Tuning a nanobody against a Knr4/Smi1-like protein

The target is a Knr4/Smi1-like domain-containing protein from unclassified Spirochaetota: MGNTYKALKKSFGKYAVPDMLKELCDYWDNNPYYFAGSIEIQADEEHIAHDWFGDIEEGYSKVLPFGIDGAGSLIGFWLYEDGMTPDNAPVIFLSSEGVGSTVIADNLADYLVMLTANRDYVPFDGEFLEYEEEQRGESGEYRAWLKSKFGLDPVDDPEPLWEKGKSRHPDFEEWAESL

The starting nanobody, numbered sequentially rather than by an antibody scheme: QVQLQESGGGLVQAGGSLRLSCAASGNISSFYIIGWYRQAPGKERELVASIYWNGLTKYADSVKGRFTISRDNAKNTVYLQMNSLKPEDTAVYYCAARRMVTGILARREPDEYDYWGQGTQVTVSS

This is the structural model for those sequences.
């Protein structure tokens, strides 16, 4: 059995892994195919976030990655103020492409709902694009799991959740560039 | 070193169809994005269509519903099917690709492509 939760718990250090993320790890371990947005649930054991920030501690110390996509972009919590924890932090998308990094969702629950859509964020264009086919296999299984576990309903349009996240938090790229 | 070679251009009457091919000498599944650009005489180069590593596609408004981009990873080839061609589609068509990068912050320009083909002429007569 995979042990994604164990790796995240270790990499999160003093921060507790949110219960919702623990349940997602268990789901991922039992469903090791891409289920949404070509994302893998994964601890940053190779320290890709350090590389993203050019080893600037004031940058990478504020990010707790929990996922990666097939192009090398990271998904994580952004703890941009003292006292923040993963339970109250926004989710960010750290683009591998040098553009389009963003607060992707206001919180983890919104991010998981966003993943139910047949659309995915493309940093190069700064927008969500629709898949021409269901690349994630049967998305109904993920949607049913999310509803059963957390009472969260799927969405067709992820953009309102993205705009909500951006409106409630500082601009990530401006912050990263200020370092 | 990857090379991109376009083919399939030519002269066609308005309303006709052409299929362009972009053959890569390397593994196209390692590209972040592959796209088709075109440049008519006296005009700036413009995006026509692009396909991302995960299969997402984007089209210029002027070609939506008429052009289709696709790829065949086994053949390392990307296609542009052009239907209902208009004289305004006359241009040199270029294939371009951007490699996936990882590690240190990717401080590349948004429009920076690693590889460009030599171009293939498409001429649509009225």

Every structure and outcome here reflects a computed view of the interface, and none is a lab measurement.

1. Q: How does W53Y+R99P compare with the starting design, our first template? A: It probably outperforms it, and becomes the template. In CDR2, W53 rests against target S38, D69, G70 and A71. Tyrosine stays against G70 and A71 and hydrogen-bonds to D69, a plausible benefit of offering a hydroxyl to a carboxylate. In CDR3, position 99 only grazes target E97 before and after, while M100 loses its packing against target A71. Neither swap can take sole credit.

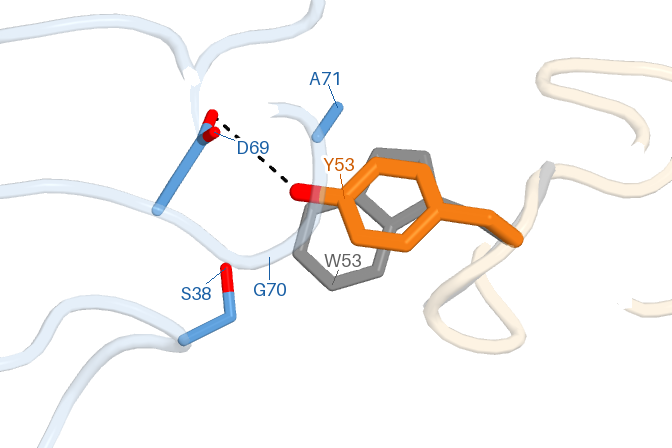
W53Y beside target S38, D69, G70 and A71, with the old side chain gray, the new one orange and target residues blue. Here and below, any dashes link polar atoms that lie close in one sampled model; the text follows the consensus of the predictions, so the two can differ.

2. Q: What would you anticipate from N54V+L105F? A: A steep predicted decline, so the template stays. Binder N54 hydrogen-bonds to target Y131, which a valine side chain cannot do, and binder L105 lies against target W52, where phenylalanine would need more room. The variant cannot be placed reliably on the target, so both explanations are conjecture.

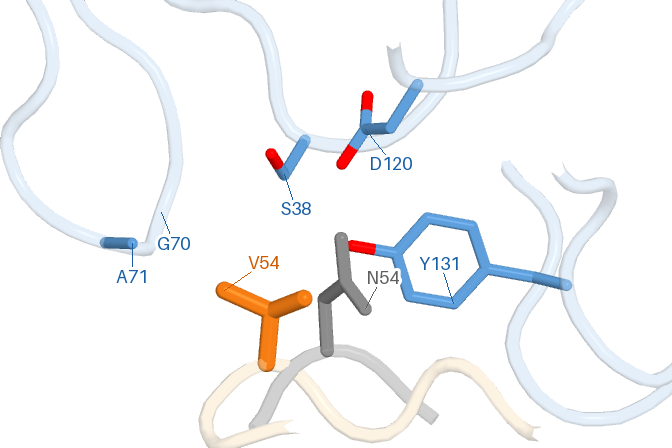
N54V with target S38, G70, A71, D120 and Y131.

3. Q: Does L56M+Y113Q gain or lose affinity? A: It is predicted to lose a great deal, and is dropped. In CDR2, methionine keeps most of leucine's neighbors, trading target E130 for V122. In CDR3, glutamine gives up tyrosine's contact with target F124. Binder R98 also loses its salt bridge and hydrogen bond to target E97, and new contacts between binder V101 and that glutamate apparently fail to compensate.

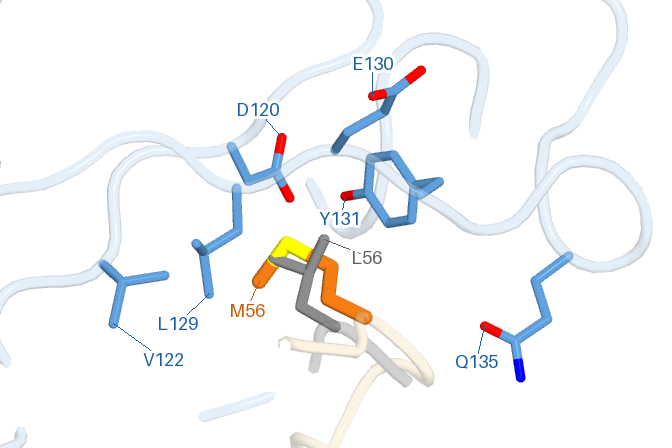
L56M among target D120, V122, L129, E130, Y131 and Q135.

4. Q: How does Y52F+R107S measure up to the template? A: It probably underperforms by a wide margin, and is set aside. Binder Y52 sits against target V122 and L129 and hydrogen-bonds to D125, while binder R107 leans on target W52. Losing the tyrosine hydroxyl or the arginine's reach could matter, but the variant's position is too uncertain to tell.

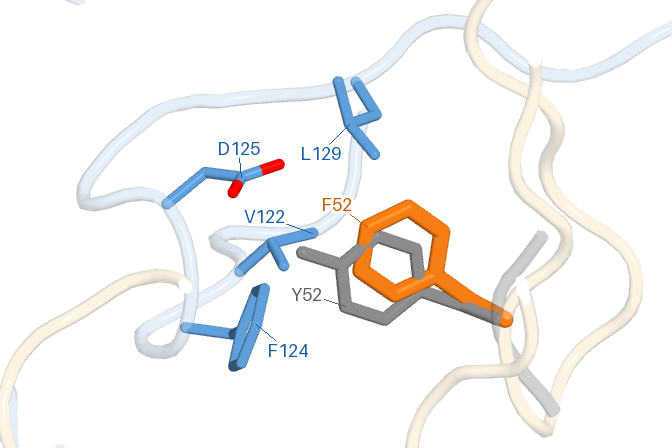
Y52F near target V122, F124, D125 and L129.

5. Q: If you tried Y52L+L56Y, what would you expect? A: A large decline in modelled binding, leaving the template unchanged. Both CDR2 residues normally meet target L129, with L56 also reaching target D120, E130 and Y131. No dependable arrangement emerges for the variant. Leucine at 52 cannot hydrogen-bond to target D125, and tyrosine at 56 may crowd this shared surface.

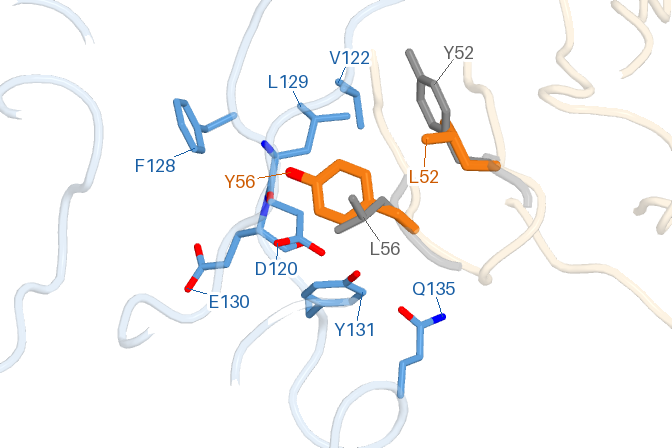
L56Y+Y52L laid onto the earlier design's pose, with target residues including D120, V122, L129 and Y131.

6. Q: Does affinity rise or fall with E109P+Y113G? A: It is predicted to fall, so neither CDR3 swap is kept. E109 has no stable partner, and proline merely brushes target G98. Glycine removes the ring that meets target F124. Hydrogen bonds also vanish from binder N54 to target Y131 and from binder R98 to the target E97 backbone. Together with trial 3, this suggests Y113 helps steady the interface.

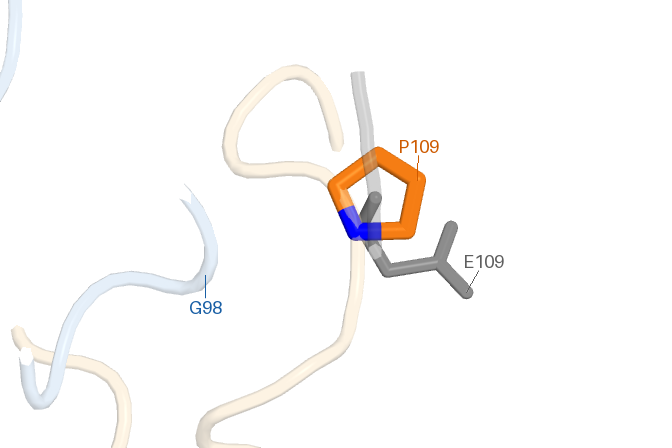
E109P next to target G98.

7. Q: How does N54H+V101S fare against the template? A: It probably does much worse, and is discarded. Histidine settles against target S38 and gives up asparagine's hydrogen bond to target Y131. Serine turns valine's glancing contact with target S96 into a hydrogen bond to its backbone. As in trial 2, losing the compact polar N54 is a reasonable suspect.

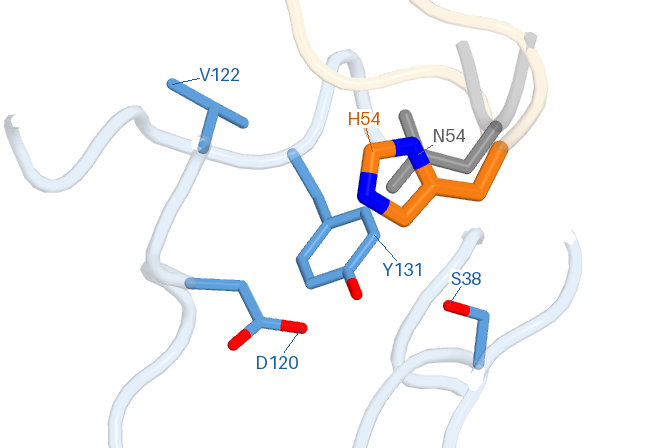
N54H with target S38, D120, V122 and Y131.

8. Q: What outcome would you anticipate for T57L+D111M? A: A predicted decline, so the template holds. Binder T57 skims target L129 and E132, whereas leucine presses against E132 with nothing to complement its charge. Methionine loses binder D111's faint contact with target F124, and binder Y32 and Y113 stop packing against that ring too. Loosening this aromatic cluster may be the cost.

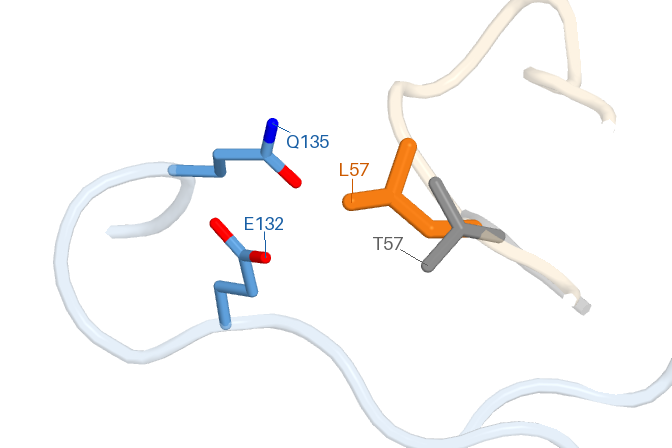
T57L beside target E132 and Q135.

9. Q: Does T57K+I104Y gain or lose affinity? A: It gains predicted affinity, and both swaps enter the template. Where threonine hardly reaches target E132, lysine lies along it and forms a salt bridge, which suits this acidic stretch. In CDR3, I104 grazes target D51, and tyrosine makes similarly light contact with target I48, D51 and W52. The charge pair is the more obvious explanation, though the swaps are not tested separately.

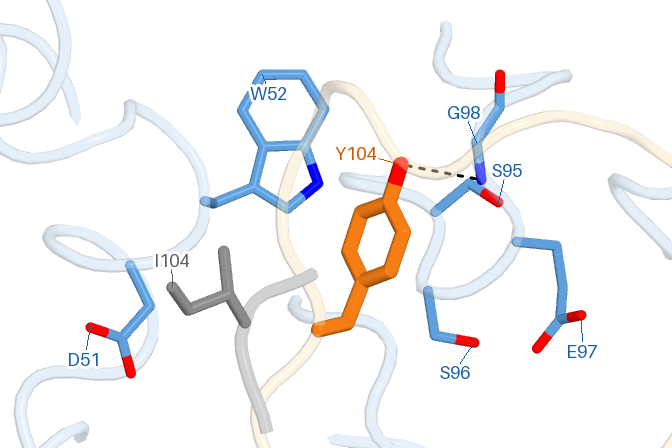
I104Y with target D51, W52, S95, S96, E97 and G98.

10. Q: How does Y32A+Y53K compare with the template? A: It probably falls far short, and is not kept. In CDR1, Y32 spans target A71, E97 and F124. Binder Y53 covers target G70 and A71 and hydrogen-bonds to D69 and the G70 backbone. The variant has no trustworthy placement, but alanine seems too small, and lysine too flexible, to replace these rings.

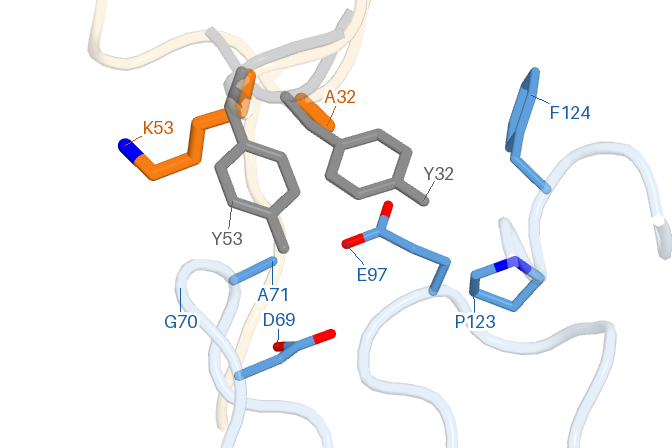
Y53K+Y32A laid onto the earlier design's pose, with target D69, G70, A71, E97, P123 and F124.

11. Q: What would you expect from K57H+Y104M? A: A sharp drop in predicted binding, so the template stands. Histidine still touches target E132, but a hydrogen bond replaces the salt bridge. Methionine exchanges tyrosine's light contacts for packing against target W52, and binder K58 stops packing against target D125. Since histidine is mostly neutral, the result fits a preference for positive charge at 57.

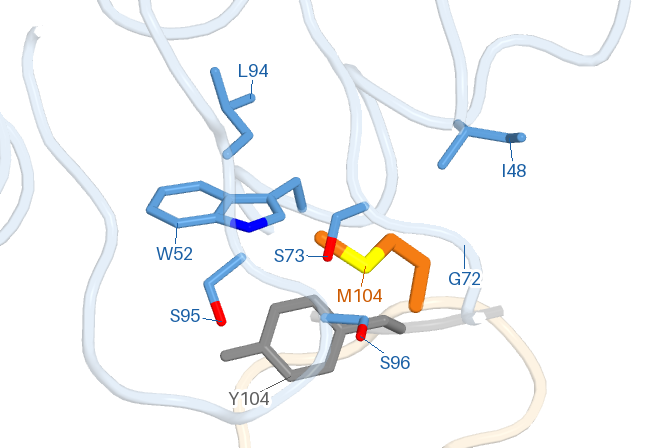
Y104M among target residues including I48, W52, L94 and S96.

12. Q: Does K58Y+R108H raise or lower affinity? A: It lowers computed affinity greatly, and is dropped. Binder K58 forms salt bridges with target D125 and E127, whereas tyrosine only brushes E127 and L129. Binder R108 pairs with target E97 and hydrogen-bonds to the S96 backbone, whereas histidine finds no lasting partner. New contacts, from binder Y32 to target P123 and binder Y104 to target D51 and G54, seem unable to offset the lost charge pairs.

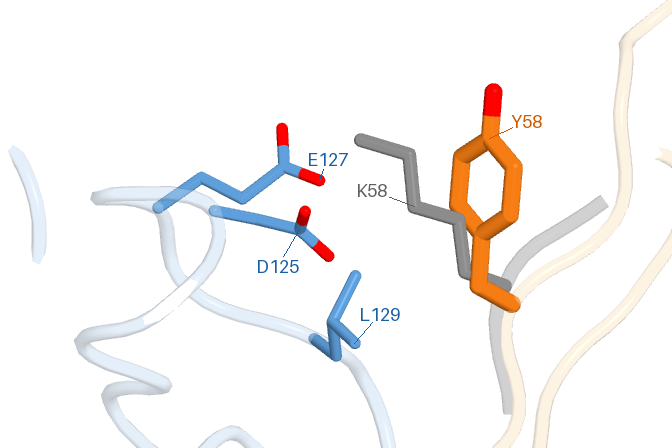
K58Y near target D125, E127 and L129.

13. Q: How does Y53V+K58G stack up against the template? A: It probably underperforms badly, and the template remains. Valine lacks the ring and hydroxyl that serve target D69, G70 and A71, and glycine has nothing to offer target D125 and E127. These are chemical inferences, because the variant's binding geometry is unresolved.

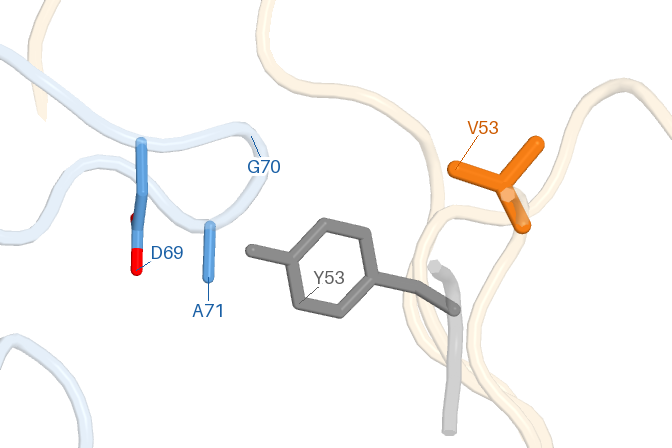
Y53V beside target D69, G70 and A71.

14. Q: If you tried M100I+R107M, what would you anticipate? A: A predicted improvement, and both CDR3 swaps join the template. M100 only skims target G70, while isoleucine nestles against A71. R107 by now just grazes target A176 and E177, and methionine makes no consistent contact. Nearby, binder Y104 gains packing against target F53 and G54, as does binder L105 against target W52. The swaps may together help the loop seat more snugly.

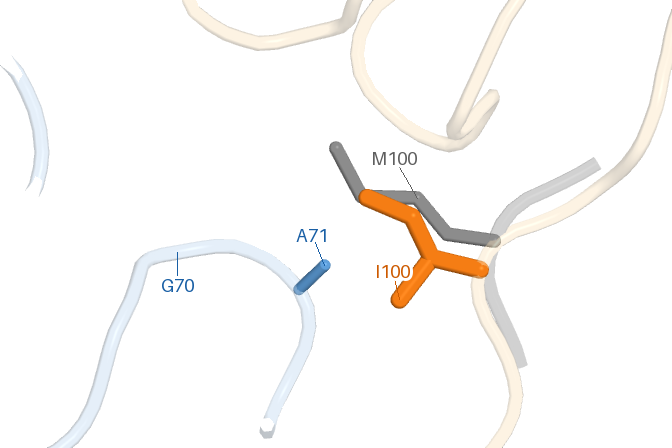
M100I with target G70 and A71.

15. Q: Does Y32N+D111I gain or lose affinity? A: It is expected to lose heavily, and is set aside. Asparagine replaces tyrosine's broad contact across target A71, E97 and F124 with a hydrogen bond to E97. Position 111 shifts its faint contact from target F124 to E97. Binder Y52, L56 and M107 gain some packing, but Y53 loses its hydrogen bond to target D69, and binder L105 and A106 lose contacts with target W52. The Y32 ring may therefore help hold neighboring loops in place.

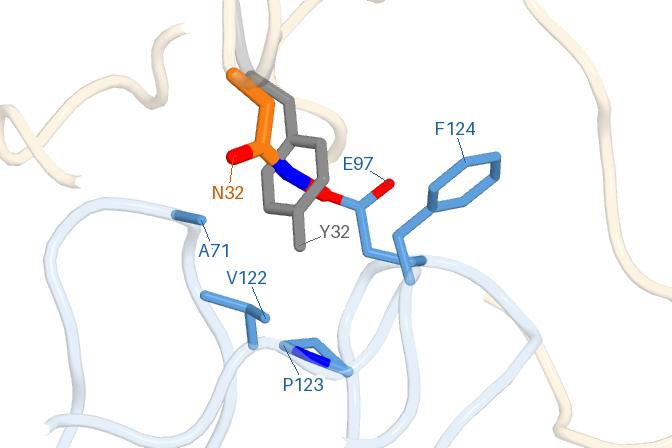
Y32N with target A71, E97, V122, P123 and F124.

The best design comes from trial 14 and carries W53Y+T57K+R99P+M100I+I104Y+R107M. It is predicted to be far better than the start, with a confidently modelled interface: QVQLQESGGGLVQAGGSLRLSCAASGNISSFYIIGWYRQAPGKERELVASIYYNGLKKYADSVKGRFTISRDNAKNTVYLQMNSLKPEDTAVYYCAARPIVTGYLAMREPDEYDYWGQGTQVTVSS

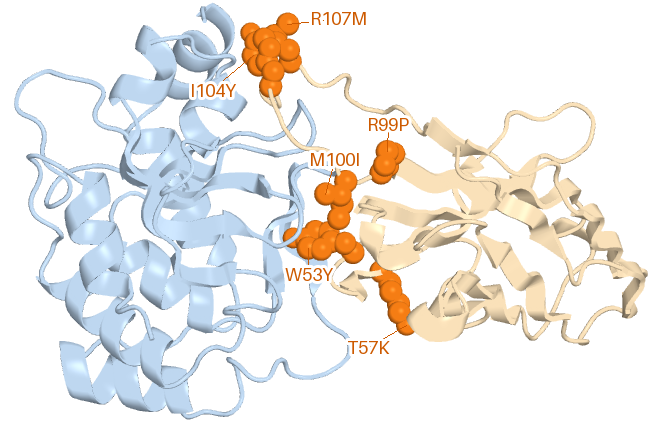
The final complex, with the target pale blue, the binder pale orange and side chains that differ from the start as orange spheres.

What does this target want? The predictions favor positive side chains facing its acidic surface: binder K57 at target E132, K58 at target D125 and E127, and R98 and R108 at target E97. They also favor binder Y32, I33 and Y113 gathered around target F124.

In CDR2, they favor side chains that both pack and hydrogen-bond: Y52 bonding to target D125, Y53 to target D69, and N54 to target D120 and Y131, with binder L56 adding nonpolar contact. In CDR3, they favor hydrophobic packing, with I100 at target A71, P110 at target V99, and Y104, L105 and A106 along target D51 to G54, supported by backbone hydrogen bonds.

Because swaps come in pairs, each position's role remains an inference. Still, the predictions argue against neutralizing binder K57, K58 or R108, removing the tyrosines at 32, 52, 53 or 113, or replacing N54 or L56, even when new contacts appear elsewhere.